An antibody Fv against a Paraburkholderia S24 family peptidase

The target was an S24 family peptidase from Paraburkholderia, possibly just one domain of the protein. Its site spanned several strands, their neighboring loops and a bit of helix.

Target sequence: MTERYLSFPMPNNDMRPRIKAGEAVIYDTQGGAEPGDDVVIELVDGGFIVRELIARTDDGFRLKSYAPSAVGALPTARVAAVYPVVARARPAFMKEIEANQGVQS

Starting Fv: VH: EVQLVESGGGLVQPGGSLRLSCAASGFSISIAGIHWVRQAPGKGLEWVASIIVRNGKTYYADSVKGRFTISADTSKNTAYLQMNSLRAEDTAVYYCARAGSHYSKEGSGLAYWGQGTLVTVSS VL: DIQMTQSPSSLSASVGDRVTITCRASQSIDDALAWYQQKPGKAPKLLIYSADELQSGVPSRFSGSRSGTDFTLTISSLQPEDFATYYCQQNYEAPFTFGQGTKVEIK

This is the structural model for those sequences.
């Protein structure tokens, strides 16, 4: 069974101050994204980007970054999946949770 | 940490079949895009196929469409390339690879590669 | 399909030389371009992703740039370990095509 909530460290400051580089981005792999959510977008090559979802259009997605503040379009053909971000966390907290849950370790 | 290990290569006659495996460790394949890339002896790299494991979307090079099938088994943390109707021009070292998690706005390239497994298609 | 035209196919250079290798995409791919180094008998190694982002552990003498659909890999001062074959790959859309490769040889 695939784990529902996954995380990775935010790779850059594109979403600063909402999400800072190095913070854990926690996303729901089974949830539906709605306009206004921050989202993890899985690209067709298997890479990921983090943006705010402004709108889903017939041709793709309108997405917003914050540093710099910009709205762009990403065609449907480039997107494999869209996942809502449900939380952000300090890296130290995530390491503590992993140690306590056993990662047993 | 992250490792990919290919297996299943060997000698096969034209028209035959072979299944390659890509065993992953250090990460869950269920969250990954897995690629197969091949290289014929003395030649360049050729992208063959990829799968977005979580949603099952698959992509193929025109040279292999209808003959090759990429799949994954999350319970074994392993991706596969089923190769049917093999031809001499399919002779190559086959690599599996995974996109990295470090990227800016346009993707991350293939950061993790296995050692490769040789497939020889010959009479 | 997006074709990646890589040039030159080979070059000879001396240690310390500045080396440039180019790839041209047949259509816009934004910054979705990666560069790889491959030595004989080894798997490729990612050098540059997103056109100009240096992969972790790669020496700073490697850099990438983009002008429209033209992409360049530069080695600012060639070292003995840099004699290898270099490939570009677009990862904008499937099929995720490679360039034909550039072999960098010692002069």
């Amino acid at each position: 069974m695939t784990e529902r909530y996954l995380s990775f460290p935010m790779p850059n400051n594109d979403m600063r101050p909402r999400i800072k580089a190095g913070e854990a981005v926690i996303y729901d792999t089974q949830g539906g994204a709605e306009p206004g959510d921050d989202v993890v977008i899985e690209l067709v090559d298997g890479g990921f980007i983090v943006r705010e979802l402004i709108a889903r259009t017939d041709d793709g997605f309108r997405l917003k970054s914050y540093a710099p503040s910009a709205v762009g379009a990403l065609p449907t053909a480039r997107v494999a999946a869209v996942y809502p971000v449900v939380a952000r966390a300090r890296p130290a907290f995530m390491k503590e949770i992993e140690a306590n849950q056993g990662v047993q370790s | 940490e992250v490792q990919l290990v290919e297996s299943g290569g060997g000698l096969v006659q034209p028209g035959g079949s072979l299944r390659l495996s890509c065993a992953a460790s250090g990460f869950s394949i269920s969250i990954a895009g897995i690629h197969w890339v091949r290289q014929a002896p003395g030649k360049g790299l050729e992208w063959v196929a990829s799968i977005i494991v979580r949603n099952g979307k698959t992509y193929y090079a025109d040279s292999v469409k209808g003959r090759f099938t990429i799949s994954a088994d999350t319970s074994k943390n392993t991706a596969y390339l089923q190769m049917n109707s093999l031809r001499a021009e399919d002779t190559a070292v086959y690599y599996c690879a995974r996109a990295g998690s470090h990227y800016s706005k346009e993707g991350s390239g293939l950061a993790y590669w296995g050692q490769g497994t040789l497939v020889t298609v010959s009479s | 399909d997006i074709q990646m035209t890589q040039s030159p196919s080979s070059l000879s250079a001396s240690v310390g030389d500045r080396v440039t290798i180019t790839c041209r995409a047949s259509q816009s791919i934004d910054d979705a371009l990666a560069w790889y180094q491959q030595k004989p008998g080894k798997a490729p190694k990612l050098l540059i992703y997103s056109a100009d982002e240096l992969q972790s552990g790669v020496p700073s003498r490697f850099s990438g740039s983009r002008s429209g659909t033209d992409f360049t890999l530069t080695i600012s001062s060639l070292q003995p370990e840099d004699f290898a074959t270099y490939y570009c790959q677009q990862n904008y859309e499937a099929p995720f095509t490679f360039g034909q490769g550039t072999k960098v040889e010692i002069k």

All structures, and every verdict on whether binding rose, fell or held, came from computation rather than measurement. Heavy and light chain residues are marked H: and L:, target residues have no prefix, and numbering is sequential along each chain. The starting design, the first lead, met the target's Val44–Asp45 loop with CDRs from both chains, reaching Phe48 with CDR-H3, Ala80 with CDR-H2, and Arg78 with CDR-H3 and CDR-L3.

The first step, with lysine in place of H:Ser30, valine in place of H:Ile52, arginine in place of H:Tyr59 and leucine in place of L:Phe96, likely disfavored complex formation severely. The last three of those residues had lain against Glu42, Ala80, Val44 and Asp45. The variant could not be placed reliably, so lost packing was only a suspicion.

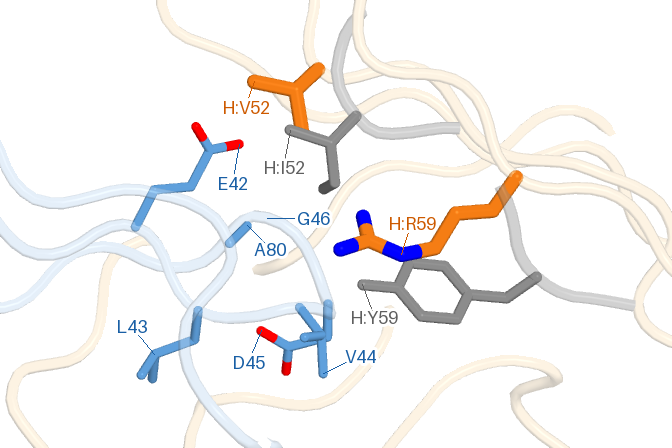
Valine in place of H:Ile52 and arginine in place of H:Tyr59 near Glu42, Val44 and Ala80, with old side chains gray, new ones orange and target residues blue. These views use one predicted model apiece and draw its polar contacts as dashes; the text goes by what most predictions agree on, which may be fewer bonds.

With asparagine in place of H:Ser30, methionine in place of H:Ile52, aspartate in place of H:Ser108 and glutamate in place of L:Asp30, predicted binding trailed the current lead's badly. Again no trustworthy pose emerged. H:Ser108 had skirted Asp45, where another carboxylate might be repelled.

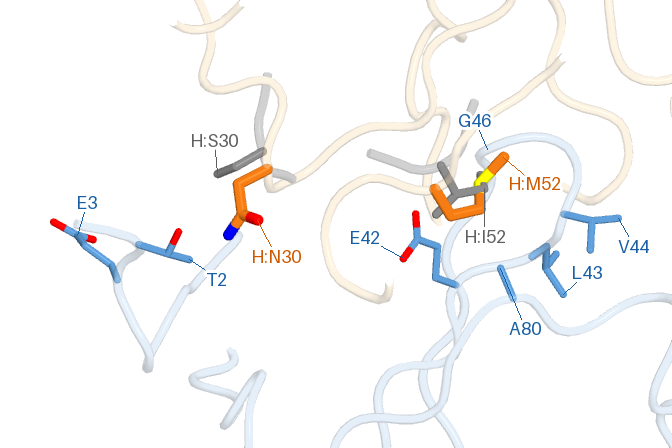
Methionine in place of H:Ile52 and asparagine in place of H:Ser30, with Glu42, Val44 and Ala80.

On a quick pass, serine in place of H:Ile31, H:His102 and L:Asn91, with alanine in place of H:Asn55, seemed to help predicted binding. H:Ala55 traded a hydrogen bond to the Ala80 backbone for packing, L:Ser91 stayed against Asp45, and H:Ser31 and H:Ser102 grazed Phe48. Elsewhere, L:Asp30 gained a salt bridge to Arg78. Smaller side chains perhaps let the loops settle, and this variant became the current lead.

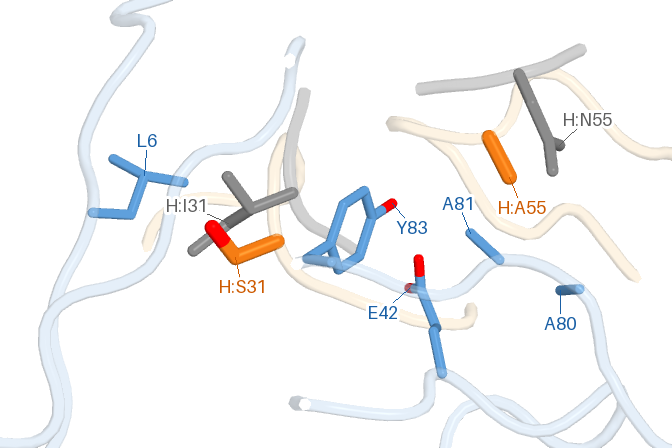
Alanine in place of H:Asn55 and serine in place of H:Ile31, with Leu6, Glu42 and Ala80.

Were asparagine in place of H:Ala55, arginine in place of H:Lys57, leucine in place of H:Tyr103 and histidine in place of L:Tyr92 adopted, the target was expected to be held far more weakly. In the current lead, H:Tyr103 rested on Phe8, Pro11 and Phe48 and bonded through its backbone to Asn12; leucine made only glancing contact. The hold on Ala80 faded, L:His92 lacked the backbone bond to Arg78, and CDR-H2 slipped off Val44.

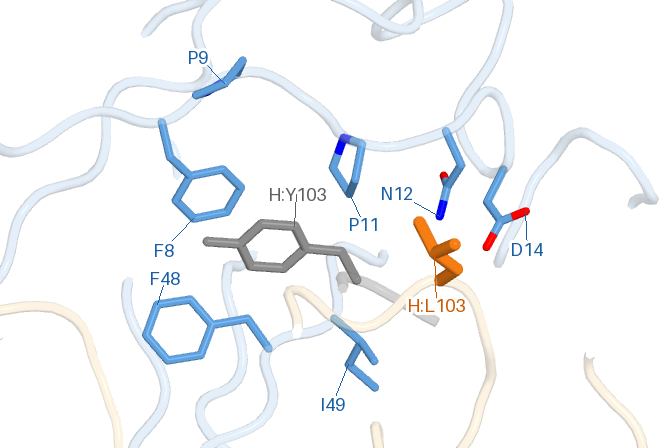
Leucine in place of H:Tyr103, with Phe8, Pro11, Asn12 and Phe48.

According to the prediction, tyrosine in place of H:Lys105 made the binder worse at holding the target. Lysine had merely brushed Ile49 and Arg51, whereas tyrosine leaned on Ile49 and hydrogen-bonded to Ala73 and Arg78. These added contacts did not explain the decline.

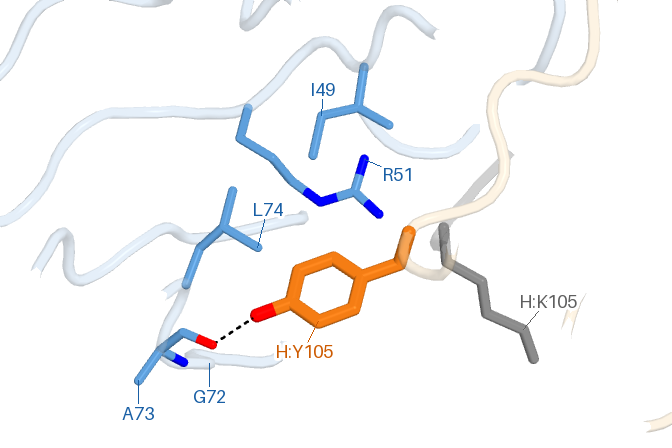
Tyrosine in place of H:Lys105, with Ile49, Arg51 and Ala73.

Arginine in place of H:Tyr59 and H:Ser104, tryptophan in place of H:Tyr103 and glycine in place of L:Ser91 likely disfavored the complex. Tryptophan preserved the tyrosine's contacts, and H:Arg104 only skimmed Asn12 and Asp14. The more plausible costs were H:Arg59 leaving Val44 and L:Gly91 having no side chain to set against Asp45.

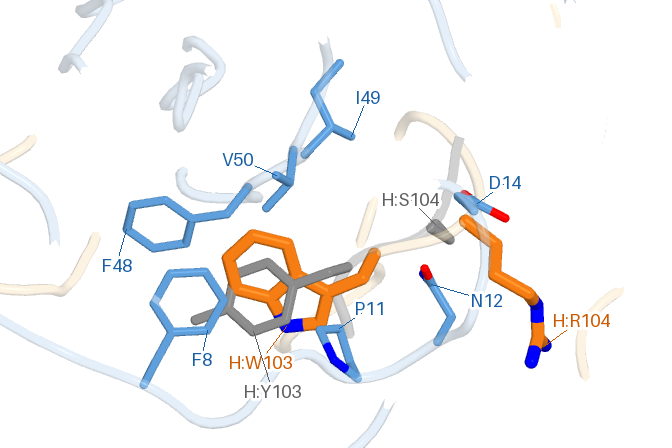
Tryptophan in place of H:Tyr103 and arginine in place of H:Ser104, with Phe8, Pro11, Asn12 and Phe48.

Modelled binding with serine in place of H:Gly33, tyrosine in place of H:Lys57 and H:Gly107, and lysine in place of H:Glu106 fell far short of the current lead's. The pose was too uncertain to read. H:Glu106 had formed a salt bridge with Arg78, which lysine would probably repel, and both glycines had sat near the Asp45 loop, where room may be scarce.

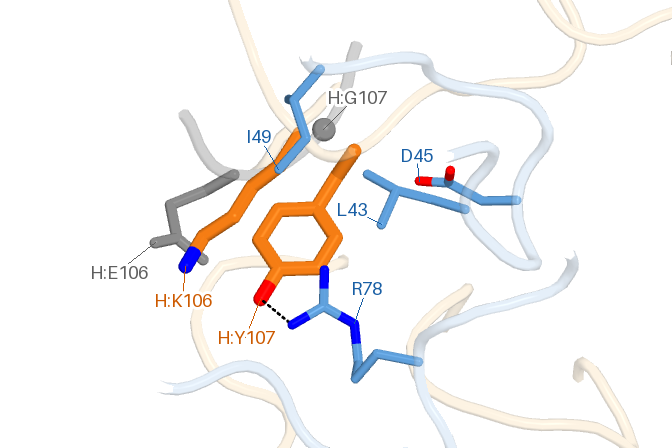
Lysine in place of H:Glu106 and tyrosine in place of H:Gly107, with Leu43, Asp45 and Arg78.

At first pass, tyrosine in place of H:Ala99 appeared to hurt computed binding. Alanine had nestled against Gly46; the ring met Asp45 instead, and H:Ser108 lost its backbone bond to that aspartate. The bulk probably disturbed the fit of CDR-H3.

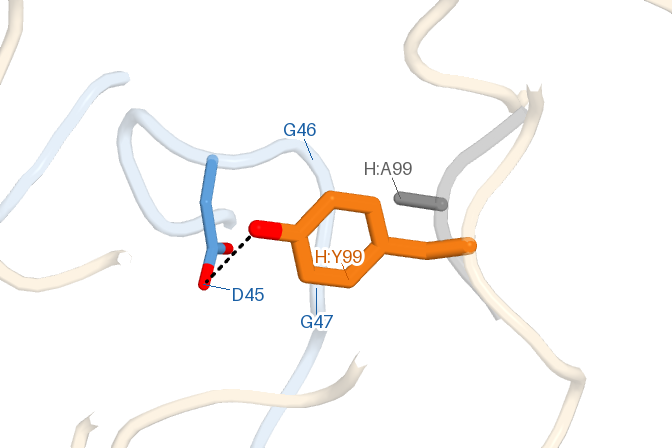
Tyrosine in place of H:Ala99, with Asp45, Gly46 and Gly47.

With threonine in place of H:Ser31, serine in place of H:Tyr59, proline in place of H:Gly109 and phenylalanine in place of L:Tyr92, the expected hold on the target was much weaker. L:Phe92 kept the tyrosine's contacts with Arg78, and H:Thr31 remained peripheral. However, H:Ser59 no longer reached Val44, H:Lys57 gave up its Ala80 bond while moving onto Val44, and the L:Asp30 salt bridge broke.

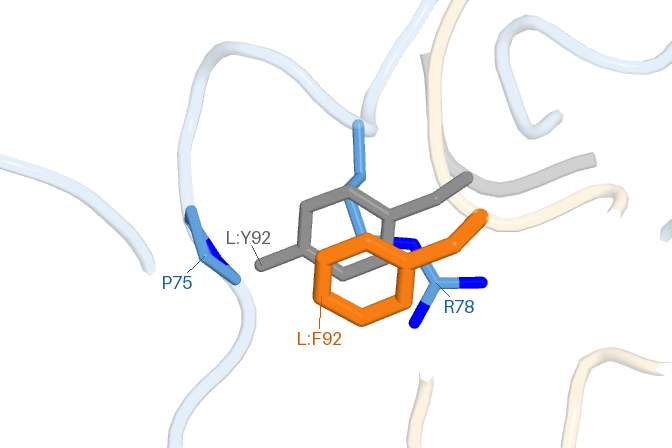
Phenylalanine in place of L:Tyr92, with Pro75 and Arg78.

The prediction was that proline in place of H:Tyr59, threonine in place of H:Ser102, valine in place of H:Tyr103 and arginine in place of H:Glu106 left the binder far worse at holding the target. H:Val103 exchanged Phe8 and Phe48 for Ile49 and Val50, while H:Arg106 offered Arg78 a backbone bond but no complementary charge. H:Pro59 missed Val44, and the H:Lys57 bond to Ala80 vanished.

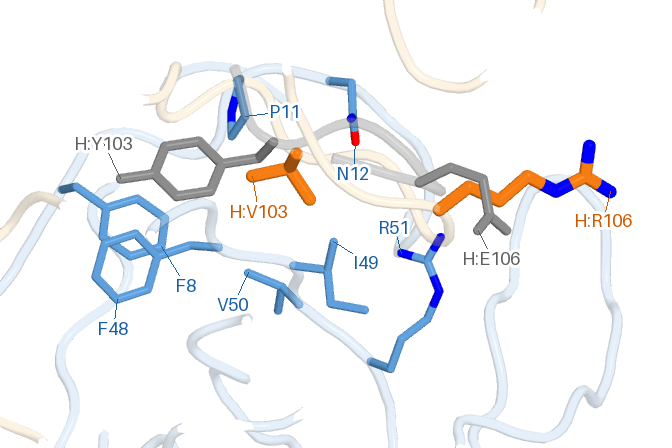
Valine in place of H:Tyr103 and arginine in place of H:Glu106, with Phe8, Pro11, Phe48 and Ile49.

Leucine in place of H:Ile52, isoleucine in place of H:Ser101, aspartate in place of H:Ser104 and valine in place of H:Ser108 likely favored complex formation. H:Leu52 retained Val44, H:Val108 settled on Gly46, and H:Asp104 went from light contact to packing on Pro11 and bonding to Asn12. H:Ser102 paired backbone to backbone with Phe48, and the H:Gly107 backbone bonded to Asp45. This closer CDR-H3 fit apparently outweighed H:His35 and H:Ala99 leaving the Asp45 loop. All four swaps entered the current lead, with none separable from the rest.

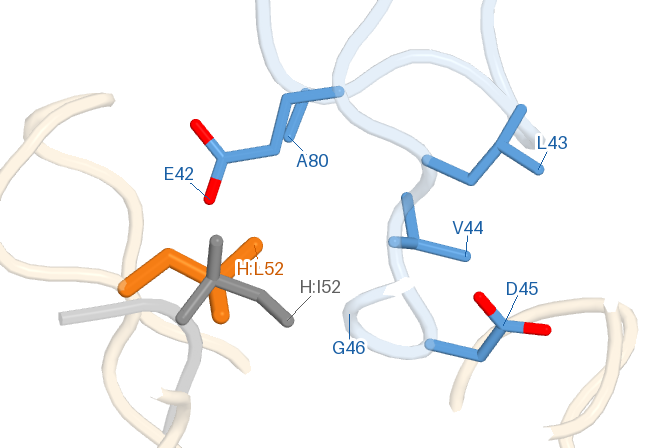
Leucine in place of H:Ile52, with Glu42, Val44 and Ala80.

Predicted binding with leucine in place of H:Gly100 surpassed that of the current lead. Like glycine, leucine scarcely reached Gly46, but H:Tyr103 now packed against Tyr27 and Val40 and hydrogen-bonded to Tyr27. Replacing a flexible glycine may have steadied the loop and seated the ring better. The swap was carried forward.

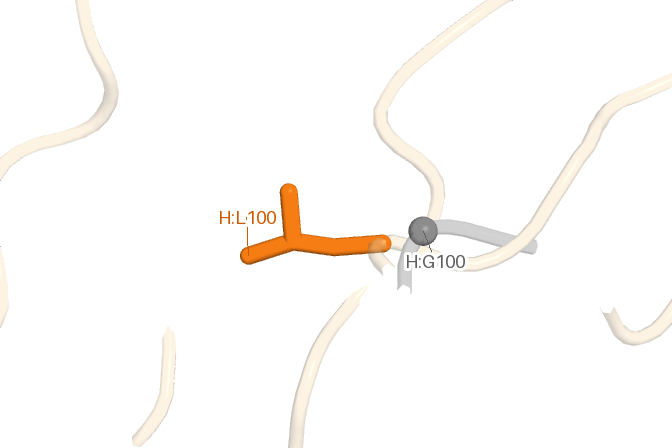
Leucine in place of H:Gly100, with no target residue near enough to draw.

A quick look at arginine in place of H:Leu52, tryptophan in place of H:Tyr103 and H:Asp104, and tyrosine in place of L:Glu93 suggested great harm to predicted binding. H:Arg52 gained a salt bridge to Glu42 but left Val44, and L:Tyr93 reached Ala77 and Arg78 while L:Asp30 lost its salt bridge. The tryptophans stayed on Pro11 but gave up Tyr27, Val40 and Asn12.

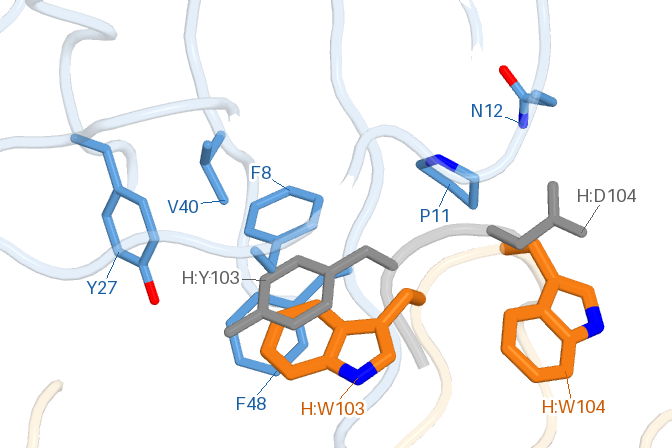
Tryptophan in place of H:Tyr103 and H:Asp104, with Pro11, Asn12, Tyr27 and Val40.

Had methionine in place of H:Arg54, serine in place of H:Ala55, tryptophan in place of H:Tyr59 and alanine in place of L:Glu93 been adopted, the target would have been held more weakly, by prediction. H:Met54 kept Thr29 and Tyr83 and exchanged Leu6 for Tyr27 and Phe48. H:Ser55 left Ala80 to bond with Glu42, and H:Trp59 still covered Val44. H:Tyr103 lost Tyr27 and Val40, a possible source of the decline.

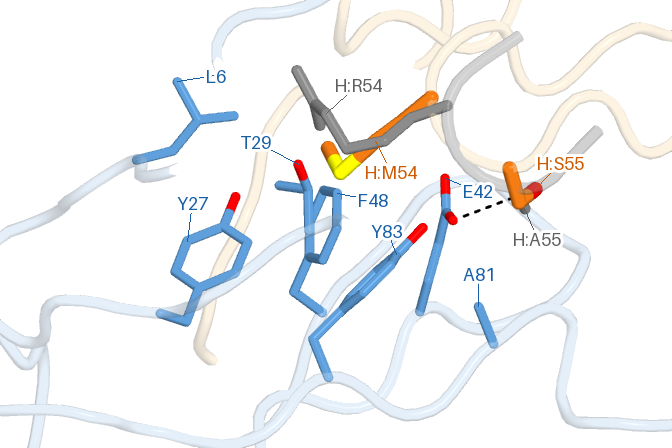
Methionine in place of H:Arg54 and serine in place of H:Ala55, with Tyr27, Thr29, Glu42 and Tyr83.

According to the prediction, threonine in place of H:Ser28 made the binder about as good at holding the target as before. Neither CDR-H1 residue engaged the target steadily, and the current lead stood.

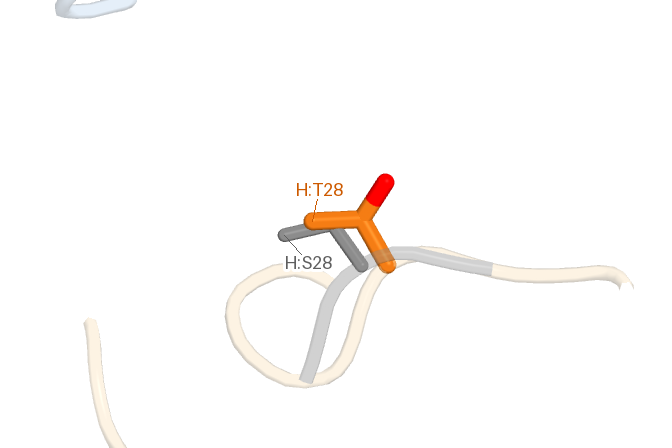
Threonine in place of H:Ser28, with no target residue within drawing range.

Valine in place of H:Lys57 likely worked against complex formation. Lysine had lain along Ala80 and bonded to its backbone; valine, short and without a side-chain donor, hardly reached it. H:Tyr103 also let go of Tyr27 and Val40.

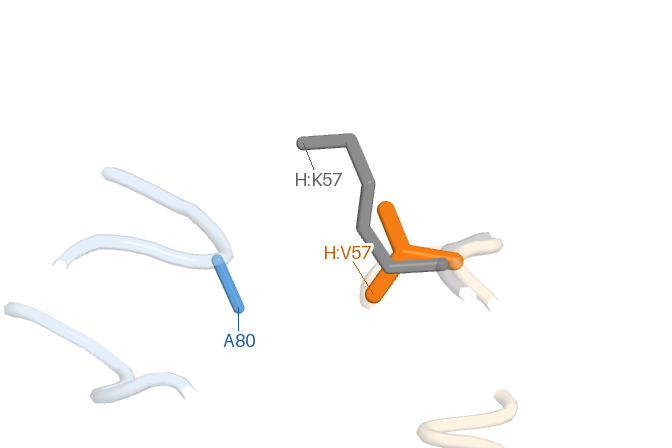
Valine in place of H:Lys57, with Ala80.

Computed binding with leucine in place of L:Ser91 trailed that of the current lead. Serine had both touched and hydrogen-bonded to Asp45, whereas leucine kept only the packing, probably a poor exchange beside a carboxylate. H:Tyr103 again lost Tyr27 and Val40.

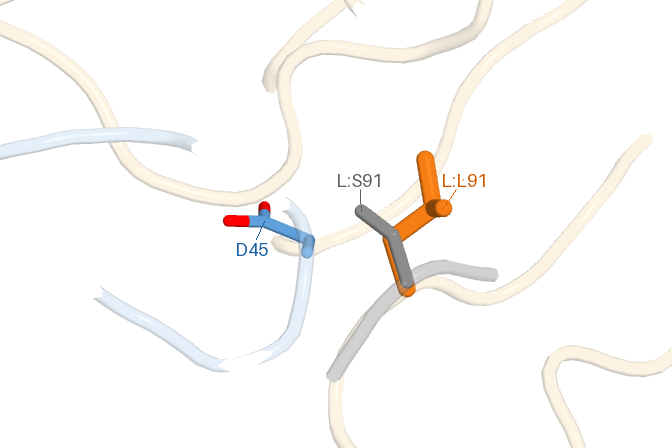
Leucine in place of L:Ser91, with Asp45.

On a quick pass, valine in place of H:Ile29 and H:Ala32, aspartate in place of H:Ser102 and proline in place of H:Glu106 seemed to hurt predicted binding. The valines made no lasting target contact. H:Asp102 lost the backbone pairing with Phe48, proline removed a salt bridge to Arg78, and H:Tyr103 withdrew from Tyr27 and Val40.

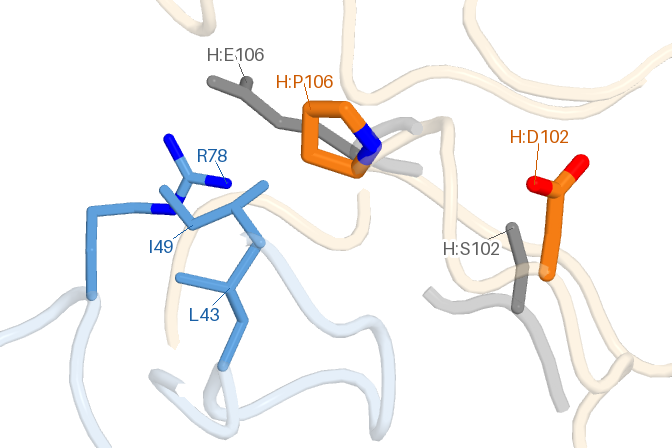
Proline in place of H:Glu106 and aspartate in place of H:Ser102, with Leu43, Ile49 and Arg78.

The best design overall was the one that gained H:Leu100, alongside H:Ser31, H:Leu52, H:Ala55, H:Ile101, H:Ser102, H:Asp104, H:Val108 and L:Ser91. It had a confidently modelled interface and was predicted to bind far better than the start.

Final Fv: VH: EVQLVESGGGLVQPGGSLRLSCAASGFSISSAGIHWVRQAPGKGLEWVASILVRAGKTYYADSVKGRFTISADTSKNTAYLQMNSLRAEDTAVYYCARALISYDKEGVGLAYWGQGTLVTVSS VL: DIQMTQSPSSLSASVGDRVTITCRASQSIDDALAWYQQKPGKAPKLLIYSADELQSGVPSRFSGSRSGTDFTLTISSLQPEDFATYYCQQSYEAPFTFGQGTKVEIK

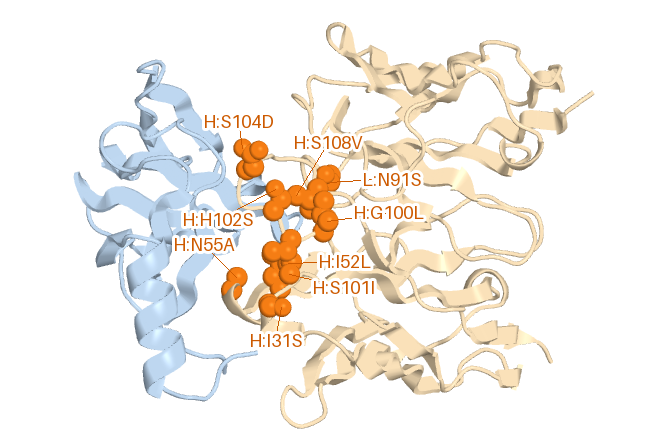
The final complex, with the target pale blue, the binder pale orange and side chains differing from the start as orange spheres.

The predictions favored H:Tyr103 with its ring among Phe8, Pro11, Val40 and Phe48 and a hydrogen bond to Tyr27, supported indirectly by H:Leu100. The Tyr27 and Val40 contacts looked fragile, disappearing even after swaps in other loops. Nearby, H:Ser102 paired with the Phe48 backbone and H:Asp104 bonded to Asn12, despite the like charge of Asp14.

Arg78 was best met by the acidic H:Glu106 and L:Asp30, with an aromatic ring at L:92. Asp45 suited the small, polar L:Ser91 and the backbone of H:Gly107 and H:Val108. Val44 took hydrophobic cover from H:Leu52, H:Tyr59 and L:Phe96. Ala80 suited the compact H:Ala55 and the long donor H:Lys57, while H:Arg54 lay across Leu6, Thr29 and Tyr83.

Single swaps argued against tyrosine at H:99 or H:105, valine at H:57 and leucine at L:91. Less directly, the grouped swaps argued against removing the acid at H:106 or the tyrosines at H:59 and H:103. Added contacts alone did not ensure better predicted binding.